# An acidic helix face and a strand pocket: a two-helix binder on a SWIM-type domain

The most distinctive residue of this site is an aspartate on a target helix, with a second aspartate one turn further on and a row of leucines and methionines beside them. The target is the SWIM-type domain-containing protein from Nitrosopumilus sp.; SWIM domains are known as zinc-binding folds. The binder is a 69-residue minibinder that lays two helices across the site. All structures here are modelled, and every effect on binding is an estimate drawn from them, with no laboratory test behind it.

Target sequence: MGNDVEKIQNLINEKKIKKIIFIPSKNEIWEIKSNRNNNIYLIDLKENFCSCKGYYYNFIKKICYHIQAVSIACKHDRYEIEFLKDTELNNYLDNLMDNLMDSNK

Starting binder sequence: NNLSKERIQQIIDRVAKRIAKLIRRAKKEKEEEEEEEEDEDEFLNEILETIAQMLHMAEFIVRRFLKDQ

Folding the sequences together gives this model.
């Protein structure tokens, strides 16, 4: 937690945390945009889930500072908001995958 | 609120298409550089990590949006 405080502050201050709300279902996804490689990580606060490499390889704890950052951003209403249609879910996934492939070039 | 086999299959197909594209692109890059030892291991790890992240994102989408709650 201590080492991650500065990282969390930077993510919030640099507007790297976004909530996406899908309409009409009102399903929510949280995104964090990485400064390093333009990757986007997905967070689900309800399921305590993150799509980042660290969470994947540290599955024992299932806790990463990205989840903590999203939780803090949510409590303080310090995040960007975007709305998408439920019908755009497939395109949304396509864009995430394509971005990931391009950032690893 | 029900998940359909067809919607899950669509997600699977989209992921498989990207994985195949990633593998094809990686094979082309390896052939052009013709480097084998240390670069090959790091190269493979990057590809596997990208694939794992795609699968992780797909799992998230299925669990959050397509499975019956």
């Amino acid at each position: 937690m201590g080492n991650d405080v500065e990282k969390i502050q930077n993510l919030i201050n640099e507007k790297k945390i976004k909530k996406i709300i899908f309409i009409p279902s009102k399903n929510e996804i949280w995104e964090i945009k990485s400064n390093r490689n333009n990757n986007i990580y997905l967070i689900d606060l309800k399921e305590n889930f993150c799509s980042c490499k660290g969470y994947y390889y540290n599955f024992i704890k299932k806790i990463c500072y990205h989840i903590q950052a999203v939780s803090i951003a949510c409590k303080h209403d310090r995040y960007e908001i975007e709305f998408l249609k439920d019908t755009e879910l497939n395109n949304y996934l396509d864009n995430l995958m394509d971005n990931l492939m391009d950032s690893n070039k | 609120n029900n998940l359909s086999k067809e919607r899950i299959q669509q997600i699977i197909d989209r992921v498989a298409k990207r994985i195949a594209k990633l593998i094809r692109r990686a094979k082309k890059e390896k052939e052009e550089e013709e480097e084998e030892e240390e670069d090959e291991d790091e190269f493979l790890n990057e590809i596997l990590e990208t694939i794992a992240q795609m699968l992780h994102m797909a799992e998230f989408i299925v669990r959050r949006f397509l499975k019956d709650q």

## The site and the starting contacts

The aspartates are the target's Asp94 and Asp98. In the starting model, binder residues Arg14 and Arg18 on helix 1 formed salt bridges there, while Ile11 and Val15 covered the target's Leu93 and Met97. Helix 2 reached the target's strands, where binder Phe60 and Phe65 sat among Phe22, Ile29, Leu42 and Phe49, and binder Arg64 paired with Asp44. Each design below changed the parent sequence, meaning the best predicted binder up to that point.

## Helix 2 near Tyr56, helix 1 near Met101

The first design carried A52G. Verdict: strongly destabilizing for binding, by prediction, so the parent sequence stood. Ala52, on helix 2, had made no lasting contact with the target, and with glycine the model found no dependable placement for the binder. Glycine loosens helices, which may be why a residue with so little direct contact mattered.

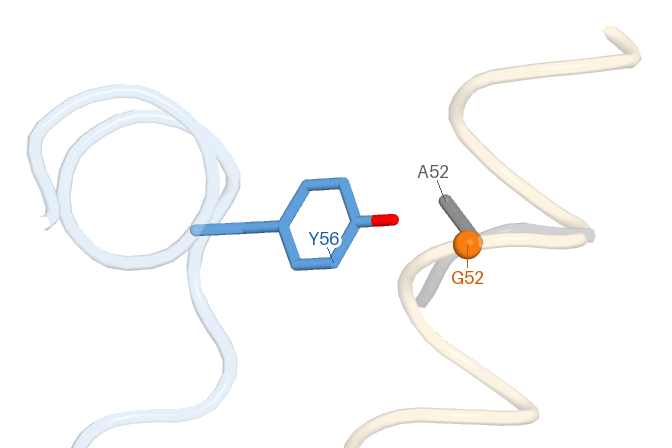
A52G on the binder, with the old side chain in gray, the new one in orange and the target's Tyr56 in blue. Each close-up shows one of several predicted models, with close polar atoms joined by dashes; the text goes by what most predictions agree on, which may be fewer bonds.

What L22D produced, where the target is concerned, was much weaker predicted binding, and the edit was dropped. Leu22, on helix 1, had only brushed the target's Met101. Asp22 left the model without a trustworthy pose. A likely reason is that a charged side chain is a poor replacement for a greasy one beside methionine.

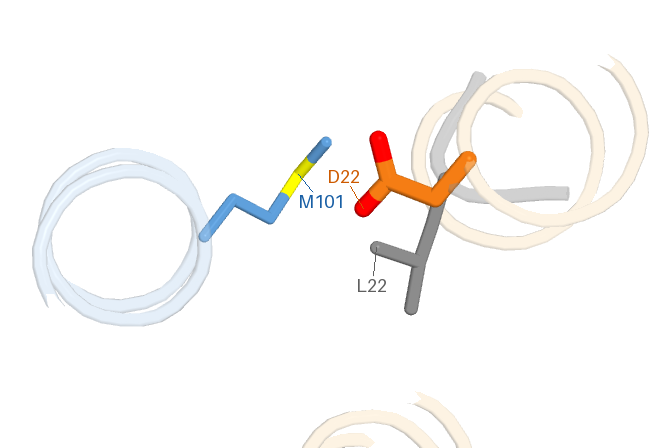
L22D laid onto the earlier design's pose, near the target's Met101.

Consider E49D, which was predicted to leave binding about where it was; the parent sequence was kept. Glu49, on helix 2, had bridged to the target's Lys53 and rested against Tyr57. Asp49 kept both contacts and added a hydrogen bond to Tyr57. The shared negative charge probably explains why the shorter acid served equally well.

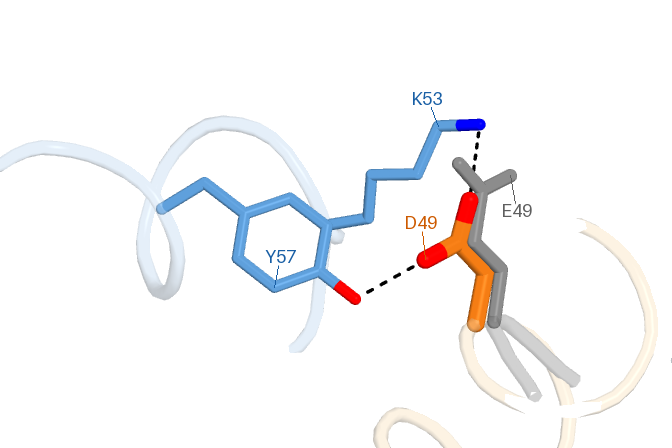
E49D beside the target's Lys53 and Tyr57.

## From the Asn90 corner to the strand pocket

The next design paired Q10W with L66V, and together they appeared to compromise binding in the model; neither was carried forward. Gln10, on helix 1, had hydrogen-bonded to the target's Asn90, whereas Trp10 lay against Asn90 and Asp94. Val66, on helix 2, lost the slight touch Leu66 had made with Leu89. Arg14 also lost its packing against Asn90 and Asp94, and Met57 its contact with Leu42. Bulky Trp10 may have crowded Arg14, but the two edits were never separated.

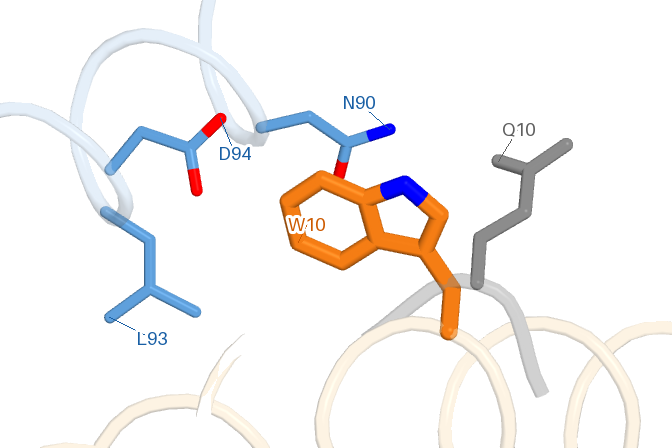
Q10W near the target's Asn90, Leu93 and Asp94.

In silico, M57T with R63Y, both on helix 2, came out with lower expected affinity for the target, and the parent sequence remained. Met57 had covered the target's Leu42 and Leu96; Thr57 reached only Met97. Arg63 had bridged to Glu47, while Tyr63 met nothing lasting. Met54 picked up Leu100, and Arg64 was no longer close to the like-charged Lys46. The smaller, more polar threonine and the missing charge at 63 could each have contributed, and this design can't apportion the loss.

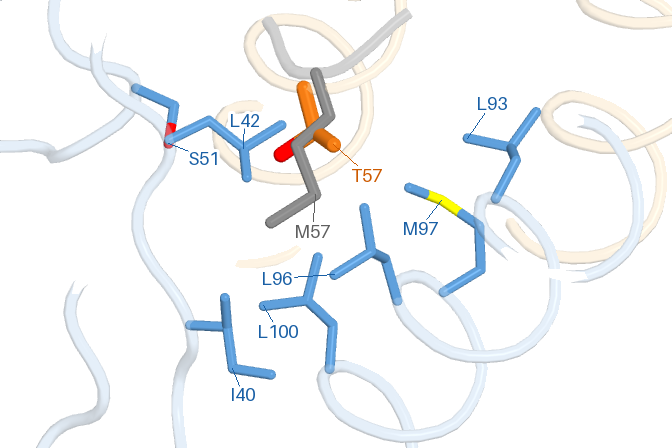
M57T among the target's Ile40, Leu42, Ser51, Leu93, Leu96, Met97 and Leu100.

Given F60P, the variant was expected to fall far short of the parent sequence in binding the target, and it was set aside. Phe60, on helix 2, had filled a strand pocket made by Ile29, Leu42, Ile43, Asp44 and Phe49. With Pro60 the model gave no reliable arrangement. Proline disrupts helices, and that is probably reason enough at a mid-helix position.

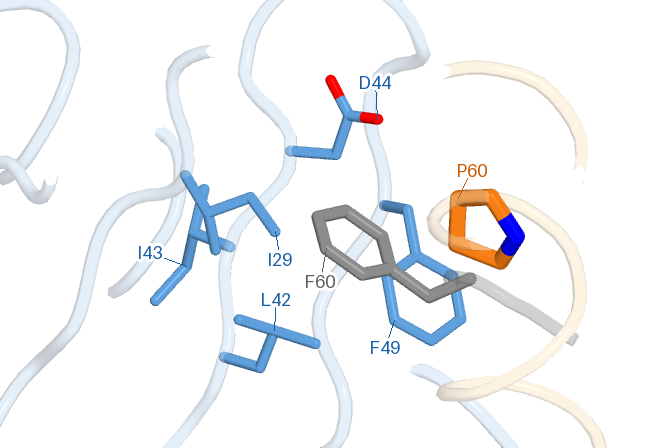
F60P at the target's Ile29, Leu42, Ile43, Asp44 and Phe49.

## The acidic face, the Met101 end and the Lys53 edge

Next came R18K with K21H, both on helix 1. Verdict: strongly destabilizing for binding, as modelled, with no change to the parent sequence. Arg18 had bridged to the target's Asp94 and Asp98 and lain along Met97 and Met101, which Lys21 also touched. The new pair had no dependable pose, so there were no contacts to compare. Lys18 still carries a positive charge, and the loss cannot be assigned to either edit.

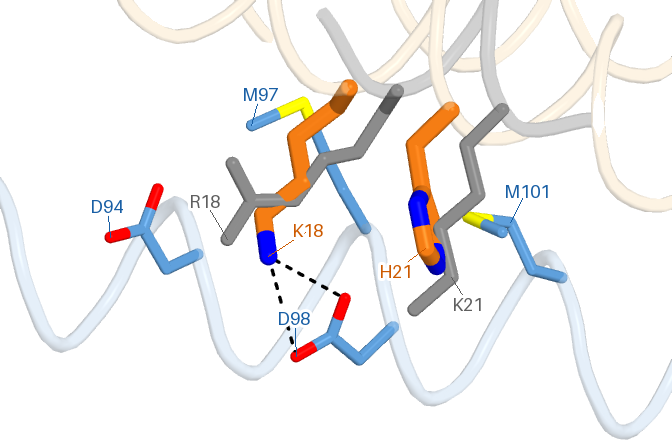
R18K and K21H near the target's Asp94, Met97, Asp98 and Met101.

What R25S produced, where the target is concerned, was much weaker predicted binding, and the arginine stayed. Arg25, on helix 1, had hydrogen-bonded to the backbone of the target's Met101 and rested against its side chain. Ser25 left the placement unresolved. Serine is small, so it probably offered too little reach and surface at this end of the site.

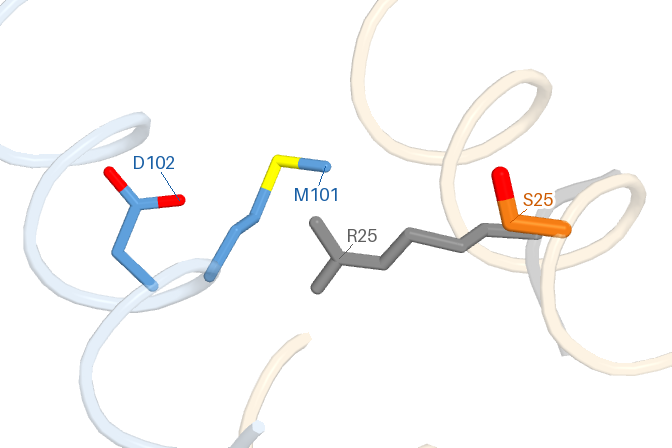
R25S laid onto the earlier design's pose, near the target's Met101 and Asp102.

Consider E49R and M57F, a helix 2 pair that was predicted to worsen binding sharply; both were discarded. Glu49 had held the target's Lys53, and Met57 had covered Leu42 and Leu96. No trustworthy pose emerged with Arg49 and Phe57. Arginine would bring positive charge towards Lys53, a plausible source of trouble, though the part played by Phe57 remains unknown.

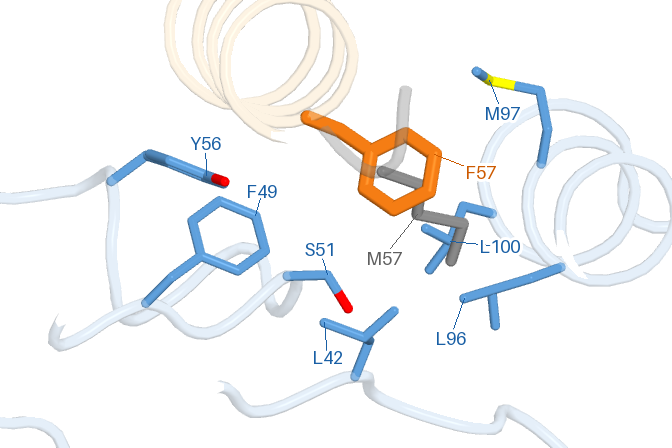
M57F among the target's Leu42, Phe49, Ser51, Tyr56, Leu96, Met97 and Leu100.

## The strand face around Asp44

By the model's estimate, F65W appeared to compromise binding badly, and Phe65 was retained. That residue, on helix 2, had sat against the target's Phe22, Asn27, Ile29 and Leu89. Trp65 gave no reliable pose. Tryptophan is also aromatic but larger, so the space there may be too tight for it.

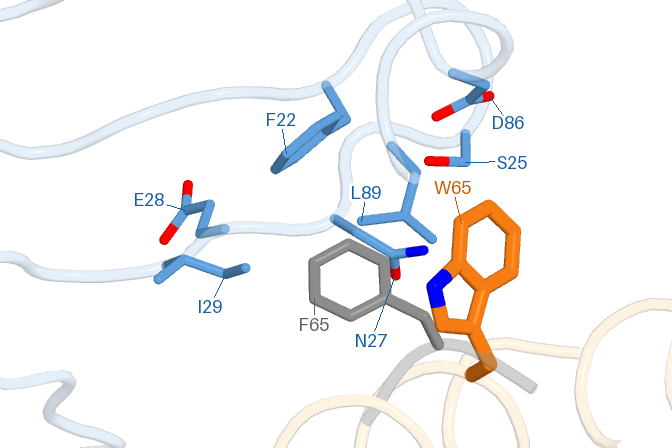
F65W near the target's Phe22, Ser25, Asn27, Glu28, Ile29, Asp86 and Leu89.

In silico, R64N came out with far lower expected affinity for the target, and the parent sequence was unchanged. Arg64, on helix 2, had bridged to the target's Asp44 despite lying close to Lys46. Asn64 left the model without a settled placement. Asparagine has no charge to offer Asp44, which is the likeliest reason for the drop.

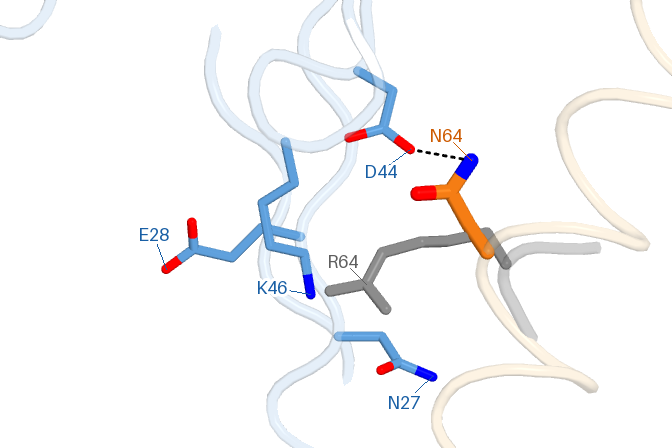
R64N near the target's Asn27, Glu28, Asp44 and Lys46.

Given F60H, the variant was expected to surpass the parent sequence in binding the target, and it became the new parent. Phe60 had been in contact with Ile29, Leu42, Ile43, Asp44 and Phe49. His60 gave up the first three, kept Asp44 and Phe49, and added Glu47 along with a hydrogen bond to Asp44. Elsewhere, Gln53 gained a hydrogen bond to Asn104, and Met57 gained Leu93 and Met97. Histidine is aromatic yet polar, which probably suits a pocket with an acid at its edge.

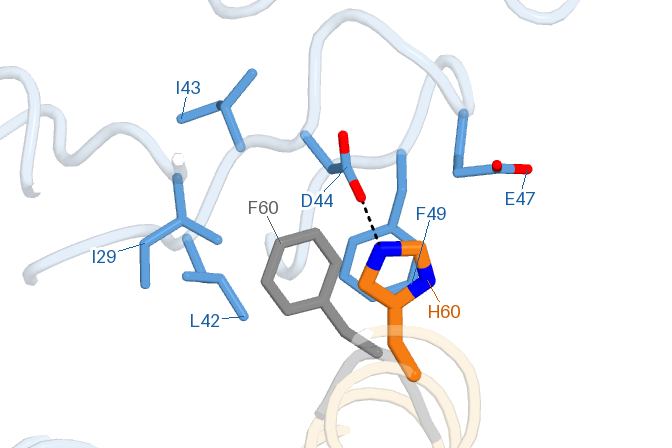
F60H at the target's Ile29, Leu42, Ile43, Asp44, Glu47 and Phe49.

## The Ser51 loop and the methionine row

The next design added R25W on helix 1 and Q53I on helix 2. Verdict: stabilizing for binding, by prediction, and both edits were carried forward. Arg25 had hydrogen-bonded to the backbone of the target's Met101; Trp25 instead lay against Asn104 and Lys105. Gln53 had hydrogen-bonded to Asn104 and to the backbone of Ser51 while touching Lys53 and Leu100. Ile53 traded those hydrogen bonds for contact with Ser51, Lys53, Tyr56 and Leu100. Lys21 lost Met101. Added nonpolar surface may underlie the gain, but the two edits were only seen together.

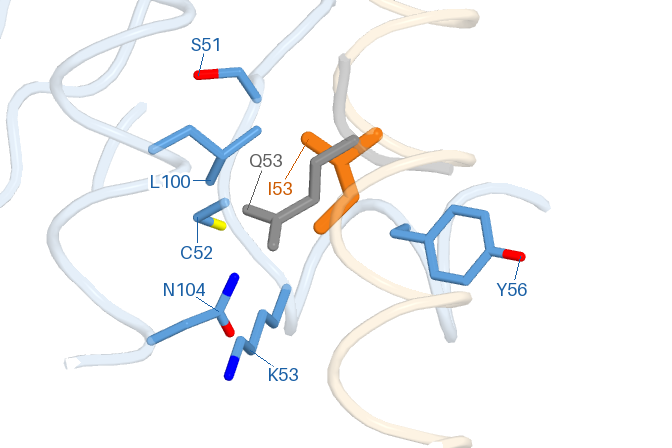
Q53I near the target's Ser51, Cys52, Lys53, Tyr56, Leu100 and Asn104.

What V15Y produced, where the target is concerned, was much weaker predicted binding, and the valine stayed. Val15, on helix 1, had rested on the target's Met97. With Tyr15 the pose was no longer dependable. Tyrosine is far bulkier than valine, so crowding is the simplest guess.

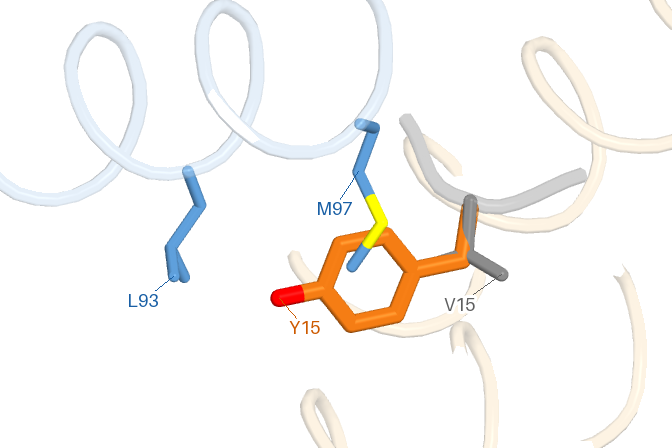
V15Y beside the target's Leu93 and Met97.

Consider M57I, which was predicted to leave binding roughly unchanged; the parent sequence held. Met57 had touched the target's Leu42, Leu96 and Met97. Ile57 kept the last two and exchanged Leu42 for Ser51. Lys21 gained Met101 and Ile47 gained Asn104, while Arg14 lost its packing on Asp94, Val15 lost Met97 and Thr50 lost Met101. Isoleucine is also nonpolar, which may be why the swap was tolerated.

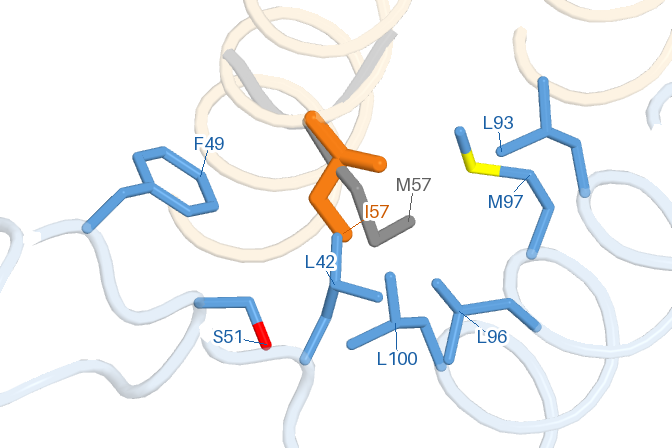
M57I among the target's Leu42, Phe49, Ser51, Leu93, Leu96, Met97 and Leu100.

## Leu89, Leu93 and the aspartates

By the model's estimate, I11N appeared to compromise binding severely, and the edit was dropped. Ile11, on helix 1, had covered the target's Leu93. Asn11 yielded no trustworthy pose. A polar amide is a poor partner for leucine, which probably accounts for the loss.

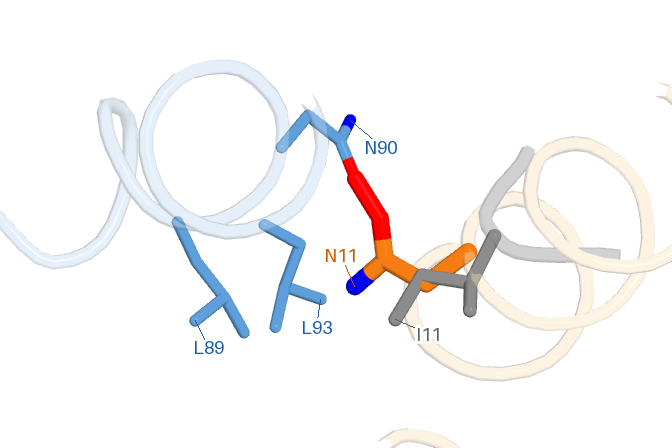
I11N near the target's Leu89, Asn90 and Leu93.

In silico, E37K with I61L, both assigned to helix 2, came out with far lower expected affinity for the target, and neither was kept. Residue 37 had no lasting target contact before or after. Ile61 had touched Leu42 and Leu89; Leu61 kept Leu89 and swapped Leu42 for Ile29 and Leu93. Glu49 gained Tyr56 and Arg64 gained Lys46, while Trp25 lost Asn104, Thr50 lost Met101 and His56 lost Tyr56. These modest shifts do not explain so large a drop.

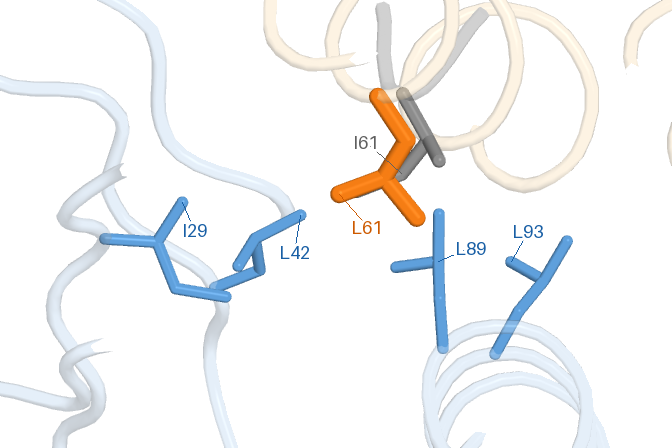
I61L near the target's Ile29, Leu42, Leu89 and Leu93.

Given R18K and E46M, the variant was expected to equal the parent sequence, more or less, in binding the target, and the parent was kept. Lys18 held its packing on the target's Asp94, Met97 and Met101 and its salt bridge to Asp98, but lost the bridge to Asp94. On helix 2, Glu46 had barely met Asn104, and Met46 rested against it. Trp25 lost Asn104 and Thr50 lost Met101. Lysine's positive charge probably preserved much of Arg18's role, though E46M may have masked a small cost.

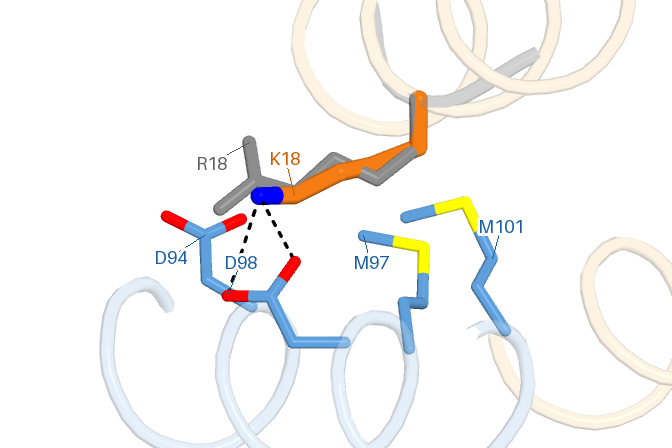
R18K near the target's Asp94, Met97, Asp98 and Met101.

## The finished interface

The best predicted binder carried F60H, R25W and Q53I, and was expected to bind far better than the starting design.

Final binder sequence: NNLSKERIQQIIDRVAKRIAKLIRWAKKEKEEEEEEEEDEDEFLNEILETIAIMLHMAEHIVRRFLKDQ

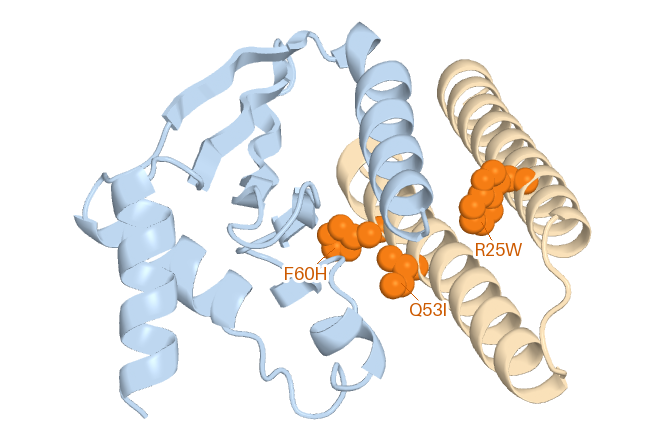
The whole final complex, with the target in pale blue, the binder in pale orange and the changed side chains at 25, 53 and 60 as orange spheres.

## What this target wants from a binder

The predictions favor positive charge facing the target's acids. Arg14 and Arg18 served Asp94 and Asp98, and lysine at 18 was tolerated in one pairing but not in another, so the arginine there is preferred rather than proven essential. Arg64 opposite Asp44 looked much less replaceable, at least by asparagine. Near Lys53 the charge reverses: position 49 favors an acid, and either length was accepted.

Along the leucine and methionine row, the predictions favor modest nonpolar side chains: isoleucine at 11, valine at 15, and methionine or isoleucine at 57. Asparagine at 11 and tyrosine at 15 are best avoided; threonine and phenylalanine at 57 look doubtful, since each was seen only alongside another edit.

At the strands, phenylalanine at 65 was favored over tryptophan, and histidine at 60 over phenylalanine, apparently because it can both rest on Phe49 and hydrogen-bond to Asp44. At the far end, tryptophan at 25 with isoleucine at 53 was favored as a pair, while serine at 25 was not. Finally, the helices themselves need protecting: glycine at 52 and proline at 60 were both predicted to be very costly.